Scientist: Which surface of the target does this binder cover? The target is a histidine phosphatase family protein from a Bacillota bacterium, and the binder is a 70-residue minibinder.

Target sequence: MLGELWKKGNLALKESLRVFLVRHGETPWNARGLYQGHSNIPLNNMGRQQARVAAQKMMAEGISHIYTSDLRRARETAAIIQEQVGCKRVTTLENLRELNFGAWEGLTFGAIQEKYPQLAQCLLTRPEKVIPPGGEDVSTLSDRIKKSWNDIILHNSTGTIAVVTHAGPIRILLGHWLNRGSGAFWNISLPHGGIIYVSFPTGGGYPKTLIINV

Starting binder: MDPELERELKRISRAEAERLAKKFGLNVEITDIKATEHPNPDDSGTTLYFVYTSLDDPLKIIIHIFEIPN

Co-folded model of the target and the binder:
Amino acid sequence: MLGELWKKGNLALKESLRVFLVRHGETPWNARGLYQGHSNIPLNNMGRQQARVAAQKMMAEGISHIYTSDLRRARETAAIIQEQVGCKRVTTLENLRELNFGAWEGLTFGAIQEKYPQLAQCLLTRPEKVIPPGGEDVSTLSDRIKKSWNDIILHNSTGTIAVVTHAGPIRILLGHWLNRGSGAFWNISLPHGGIIYVSFPTGGGYPKTLIINV
Amino acid sequence: MDPELERELKRISRAEAERLAKKFGLNVEITDIKATEHPNPDDSGTTLYFVYTSLDDPLKIIIHIFEIPN
Repeated sequence: MLGELWKKGNLALKESLRVFLVRHGETPWNARGLYQGHSNIPLNNMGRQQARVAAQKMMAEGISHIYTSDLRRARETAAIIQEQVGCKRVTTLENLRELNFGAWEGLTFGAIQEKYPQLAQCLLTRPEKVIPPGGEDVSTLSDRIKKSWNDIILHNSTGTIAVVTHAGPIRILLGHWLNRGSGAFWNISLPHGGIIYVSFPTGGGYPKTLIINV
Repeated sequence: MDPELERELKRISRAEAERLAKKFGLNVEITDIKATEHPNPDDSGTTLYFVYTSLDDPLKIIIHIFEIPN
């Protein structure tokens, strides 16, 4: 048993796919504390600078492909990374979008709390059960993120890639990888332009290494 | 868990965490090692996590994941 686990342990640390998972840079709505969702807000000056800093951290990593949400803030982040790292391949995936916040888009939490006090309270305690009016539920987000992820993995069994997306999609992926449905919780915070490095072993499956806030 | 196996996995995980910290310019004083076990919900086995936080930036976290099959 120990010899078998030793061999598997060594193989589990041997990587075949490396992913740089990037949260888009700051927007004017982030700076004002406004919910964005599918609202197509561009980066602000700080957001563009955050994207440049993220690109510098990835310059030596040999990124061969960049995947991005089709929302402007993500596409602009990806374009800045592409220019700096010299990657020729960028693919836009609608399924990497943030949660559709519907009627909450353009509102602060305080404004949501005033207009929807019971939903705002539920958002603080059971956020996964809240459906913003005219928006999407978390299960719909989860399904489309898993679909996008499976498509990316299908086309990238080895090498190094970047994936530019939003806080919601990142939280879905982390929950899937770290919780395994067990209910375990990891307190993880990722700033705008922040990077999570993820490596996957030969043969696929769950990640073997994550680095939060590279 | 077998104490010898745990000791070997900690050694492997610590060495890799130190390598990654150097590679990405993280603080090399990674001193907080936390190991937790979680049974997989599909009964495929147990997942073991080794968690490292940097002393100078607690938001920077390295996680090594080992699969221990049934």

Colleague: It covers the target's last strand and its surroundings. The binder's third strand pairs with the backbone of target Lys208, Leu210 and Ile212. Its helix runs from the target's N-terminal helix to target Phe20, Tyr197 and Ile211, and its second strand lies by target Leu178 and Arg180. Nothing here is measured in a lab: structures and outcomes are all computed.

Scientist: Is Phe24→Val, in the binder's helix, predicted to damage the interface?

Colleague: Yes, predicted binding suffers greatly. Binder Phe24 rests against target Phe20, Tyr197, Ile211 and Val214, a largely hydrophobic patch, whereas valine only grazes the last two. The salt bridge from binder Lys23 to target Glu61 also goes. Valine seems too short to fill the patch, and the starting design remains our baseline, the best so far.

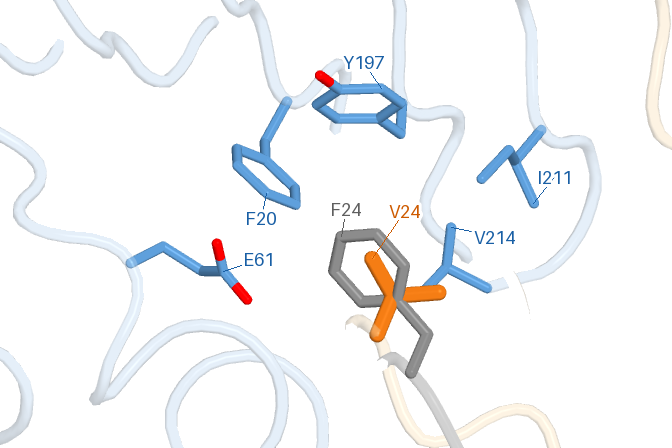
Phe24→Val, with the old side chain gray, the new one orange, and target Phe20, Glu61, Tyr197, Ile211 and Val214 blue. Only one of the repeated predictions is pictured each time, with dashes for its possible hydrogen bonds; the text goes by what most predictions agree on, which may be fewer bonds.

Scientist: Would the Phe24→Ala variant be preferred over the baseline?

Colleague: No, the baseline is predicted to bind far better. Alanine makes no lasting contact with the target, and binder Tyr49 loses its hydrogen bond to the backbone of target Leu178. The binder's strands find new packing against target Phe185 and Leu210, but that apparently cannot replace the ring.

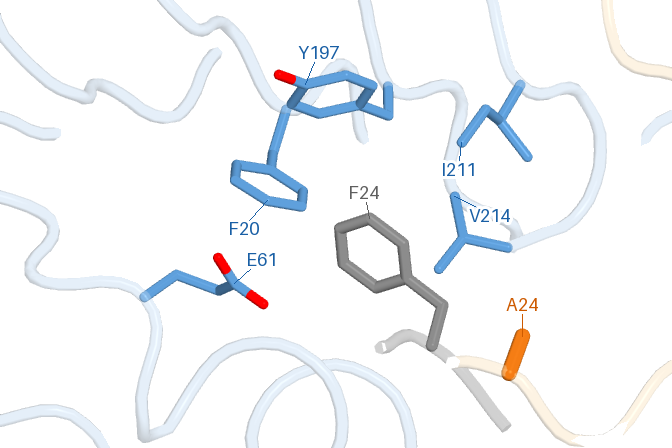
Phe24→Ala beside target Phe20, Glu61, Tyr197, Ile211 and Val214.

Scientist: Is Arg11→Glu, earlier in the helix, expected to gain or lose affinity?

Colleague: Neither; predicted affinity holds. Binder Arg11 only brushes target Trp6, and glutamate has no steady partner. Binder Glu8 and Ile12 also come away from that tryptophan, which suggests this packing matters little here. The baseline stays.

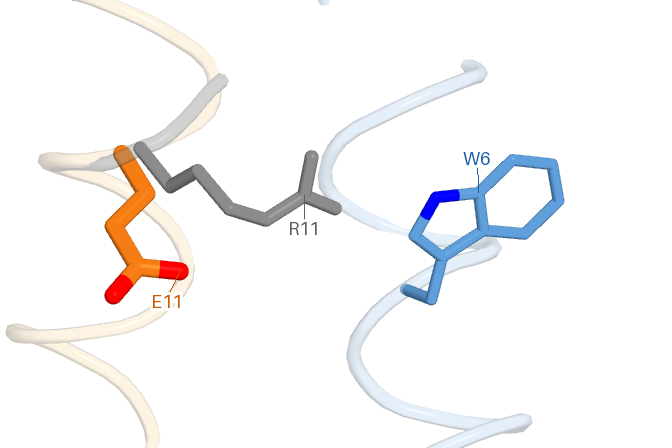
Arg11→Glu with target Trp6.

Scientist: Do Leu20→Ala and Phe24→Thr in the helix, with Pro41→Arg in a loop, improve predicted affinity?

Colleague: No, it is predicted to be much poorer. Binder Leu20 sits against target Ile211, which alanine hardly reaches, and Thr24 keeps only that isoleucine of the ring's four partners. Binder Arg41 hydrogen-bonds to the backbone of target His176, but puts a positive charge near target Arg180, where proline offers uncharged packing. Lost hydrophobic contact probably hurts, and repulsion may too, but their shares cannot be separated.

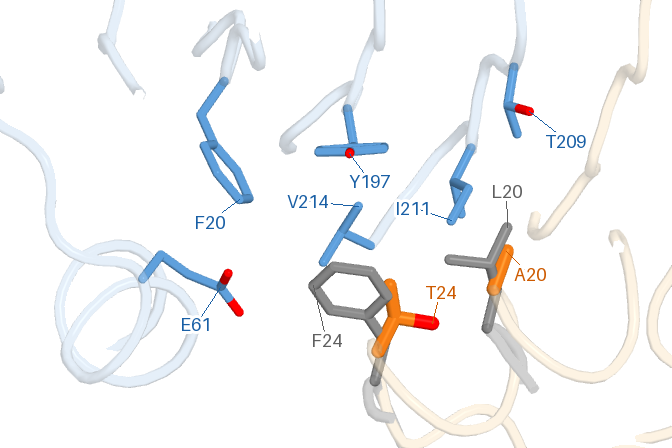
Phe24→Thr and Leu20→Ala with target Phe20, Glu61, Tyr197, Thr209, Ile211 and Val214.

Scientist: How do the predictions sort Phe24→Ile: stronger binder, weaker binder or no change?

Colleague: As a weaker predicted binder. Isoleucine holds on to target Ile211 but gives up target Phe20, Tyr197 and Val214. Being hydrophobic is apparently not enough, and the patch seems to need the reach and flat face of a ring. Binder Phe24 stays.

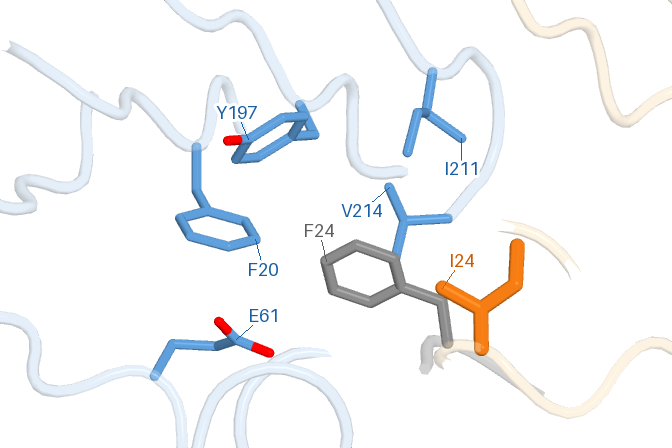
Phe24→Ile beside target Phe20, Glu61, Tyr197, Ile211 and Val214.

Scientist: Do Leu5→Ile and Glu16→Lys in the helix, plus Ile63→Val in the third strand, harm the interface?

Colleague: Yes, binding is expected to suffer. Binder position 5 loses its packing against target Leu2 and Leu5. Binder Val63 keeps the backbone bond to target Leu210 and leans on that residue, but leaves target Leu178. Binder Lys16 trades a glancing contact with target Leu13 for a salt bridge to target Glu15 and a hydrogen bond to target Thr209. The lost packing may outweigh those polar gains, and none of these mutations is kept.

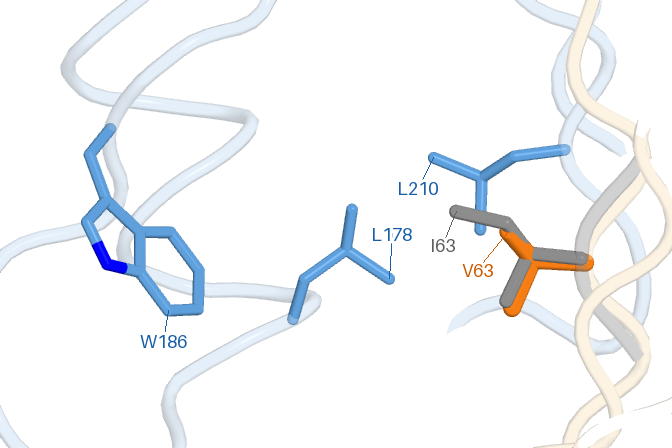
Ile63→Val with target Leu178, Trp186 and Leu210.

Scientist: Would Glu8→Gln and Arg11→Asp in the helix, with Ile61→Tyr in the third strand, engage the target better than the baseline?

Colleague: No; neither design is predicted to bind better, so the baseline stands. Binder positions 8 and 11 both lose touch with target Trp6. Binder Tyr61, like isoleucine, lies against target Ile212 and keeps the backbone hydrogen bond to it, a bond that many side chains can accommodate.

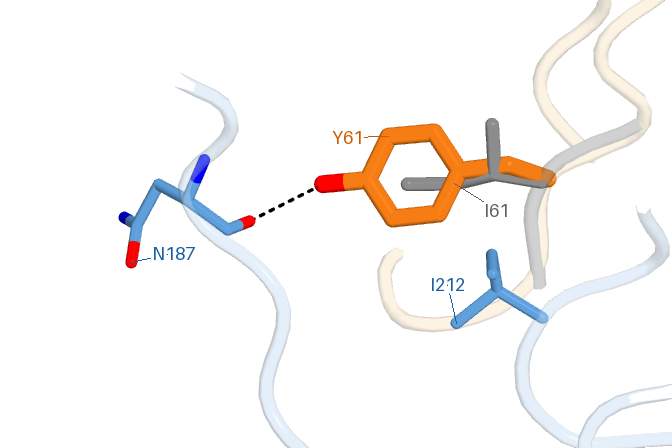
Ile61→Tyr with target Asn187 and Ile212.

Scientist: Should we expect Ser44→Pro in a loop, with Ile61→Gln and His64→Phe in the third strand, to gain or lose affinity?

Colleague: A gain is predicted, and this variant becomes the baseline. Binder Gln61 preserves the contacts with target Ile212, while Phe64 keeps target Thr209 and adds target Leu13. Neither serine nor proline at 44 has a steady target contact, but nearby binder His38 now packs against target Arg180, and binder Asp43 forms a salt bridge with it. Binder Phe24 loses target Tyr197. Proline may stiffen the loop in a useful shape, though no single mutation can be credited.

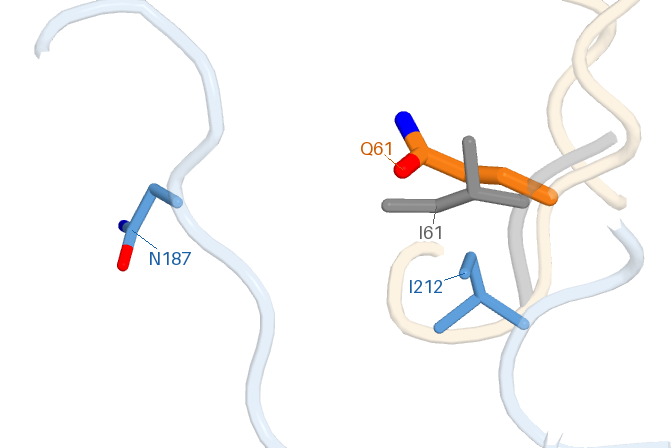
Ile61→Gln with target Asn187 and Ile212.

Scientist: Does Leu59→Glu, in the loop before the third strand, give better predicted affinity than this new baseline?

Colleague: Yes, computed affinity is better, and the mutation is carried forward. Both residues hydrogen-bond through their backbone to target Asn213, so the contacts don't explain the gain.

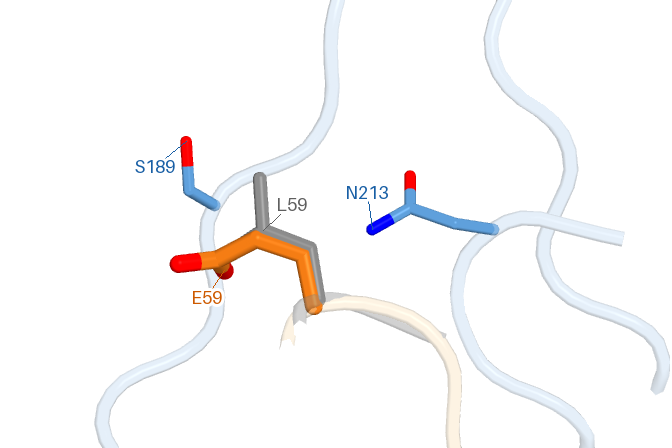
Leu59→Glu with target Ser189 and Asn213.

Scientist: Which prediction fits Leu55→Phe, in the second strand: stronger, weaker or unchanged?

Colleague: A stronger binder is predicted, and it becomes the baseline. Neither side chain has a lasting target contact, but the binder shifts its position. Binder Phe24 regains target Tyr197, binder Leu26 meets target Val214, and binder His38 hydrogen-bonds to the backbone of target Arg180. Some contacts go, including binder Asp43's salt bridge. The benefit is presumably indirect, arising from how the binder sits.

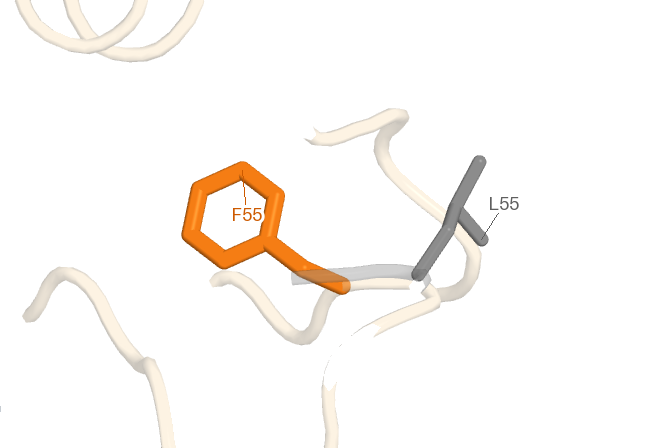
Leu55→Phe, with the old binder laid onto the new pose and no target residue close enough to draw.

Scientist: Is the interface damaged by Lys23→Arg in the helix, together with Gln61→Leu and Phe64→His in the third strand?

Colleague: No, binding is predicted to hold. Binder Arg23, like lysine, pairs with target Glu61 while lying near the positive target Arg18. Binder Leu61 retains the contacts with target Ile212, and binder His64 still rests on target Thr209. Each replacement seems to do its predecessor's job, and the baseline is unchanged.

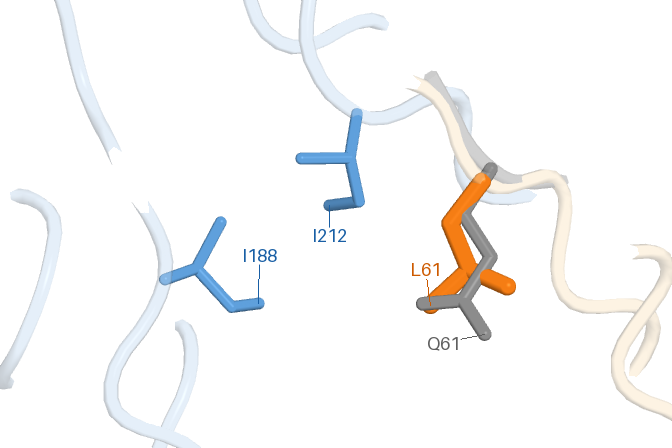
Gln61→Leu with target Ile188 and Ile212.

Scientist: Would Phe66→Tyr, further along that strand, be preferred over the baseline?

Colleague: No; the two are modelled as binding about equally, so phenylalanine stays. Either ring lies against target Leu11, and the added hydroxyl appears to offer nothing extra.

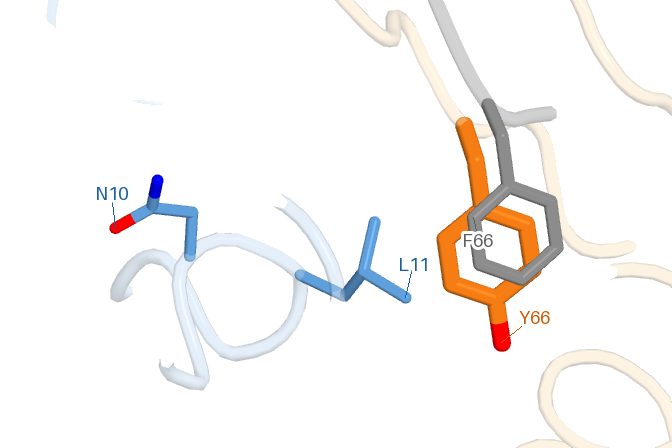
Phe66→Tyr with target Asn10 and Leu11.

Scientist: Is Leu20→Ile, in the helix, predicted to gain or lose affinity?

Colleague: Neither; modelled affinity holds, and leucine stays. Both side chains cover target Ile211, as suits hydrophobic residues of equal size. Binder Phe24 slips away from target Tyr197, suggesting that this one partner of the ring is dispensable.

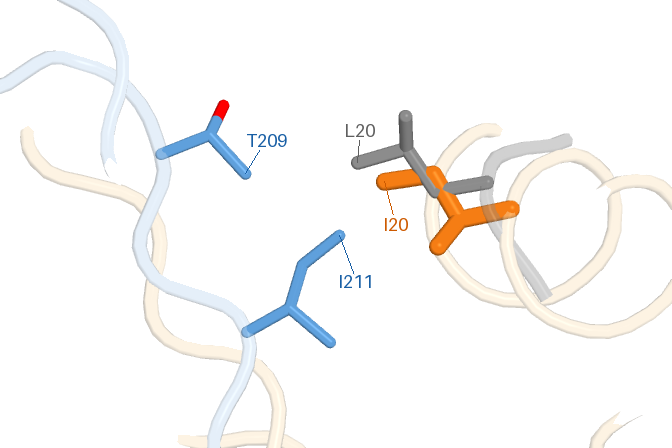
Leu20→Ile with target Thr209 and Ile211.

Scientist: Does Leu5→Phe, near the start of the binder's helix, raise predicted affinity?

Colleague: No, it is computed to be about equal. In this baseline binder Leu5 sits against target Trp6, and phenylalanine does the same. The larger ring finds no additional partner and is not kept.

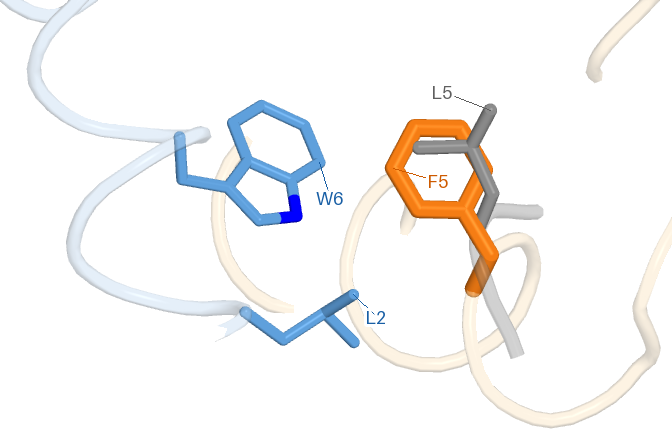
Leu5→Phe with target Leu2 and Trp6.

Scientist: Where does the prediction put Gln61→Ile, which restores the starting residue: stronger, weaker or no change?

Colleague: No change in predicted binding, so glutamine stays. Both residues pack against target Ile212 and bond to its backbone. Some binder contacts with target Arg180 and Tyr206 disappear at no evident cost. Glutamine itself therefore seems to contribute little in this baseline.

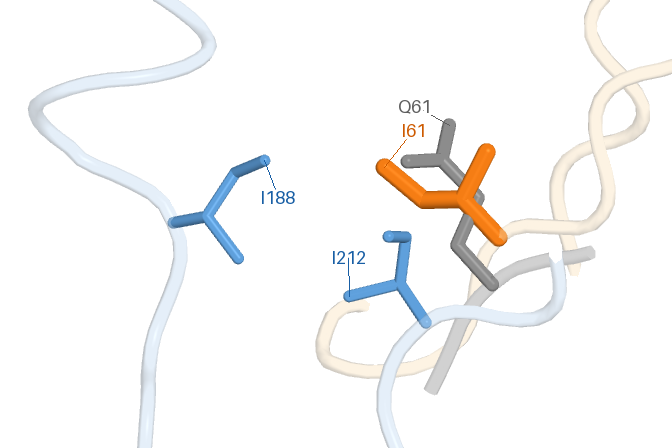
Gln61→Ile with target Ile188 and Ile212.

Scientist: Which design is best overall?

Colleague: The one carrying Ser44→Pro, Leu55→Phe, Leu59→Glu, Ile61→Gln and His64→Phe. It is predicted to bind far better than the start, and its interface is modelled with confidence.

Final binder: MDPELERELKRISRAEAERLAKKFGLNVEITDIKATEHPNPDDPGTTLYFVYTSFDDPEKQIIFIFEIPN

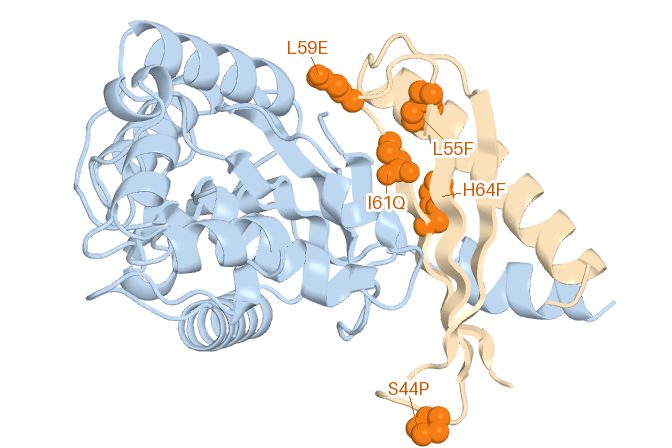
The whole final complex, with the target pale blue, the binder pale orange and the side chains that differ from the start as orange spheres.

Scientist: So what does this target want from a binder?

Colleague: The predictions favor phenylalanine at binder position 24, spanning the patch around target Phe20, Ile211 and Val214, with leucine or isoleucine beside it at 20. They retain a strand paired with the backbone of target Lys208, Leu210 and Ile212, with binder Ile63 and Ile65 supplying hydrophobic packing. Binder position 61 tolerates aliphatic, aromatic and polar residues, 66 accepts phenylalanine or tyrosine, and lysine or arginine at 23 pairs with target Glu61.

They also favor binder Glu59 and Phe55, and Pro44 as part of a combination, although none adds a direct contact of its own. The clearest thing to avoid is a smaller, nonaromatic residue at 24. Shortening binder residue 20 or 63, or placing a positive charge beside target Arg180, also looks unfavorable, but that evidence comes only from variants with several mutations.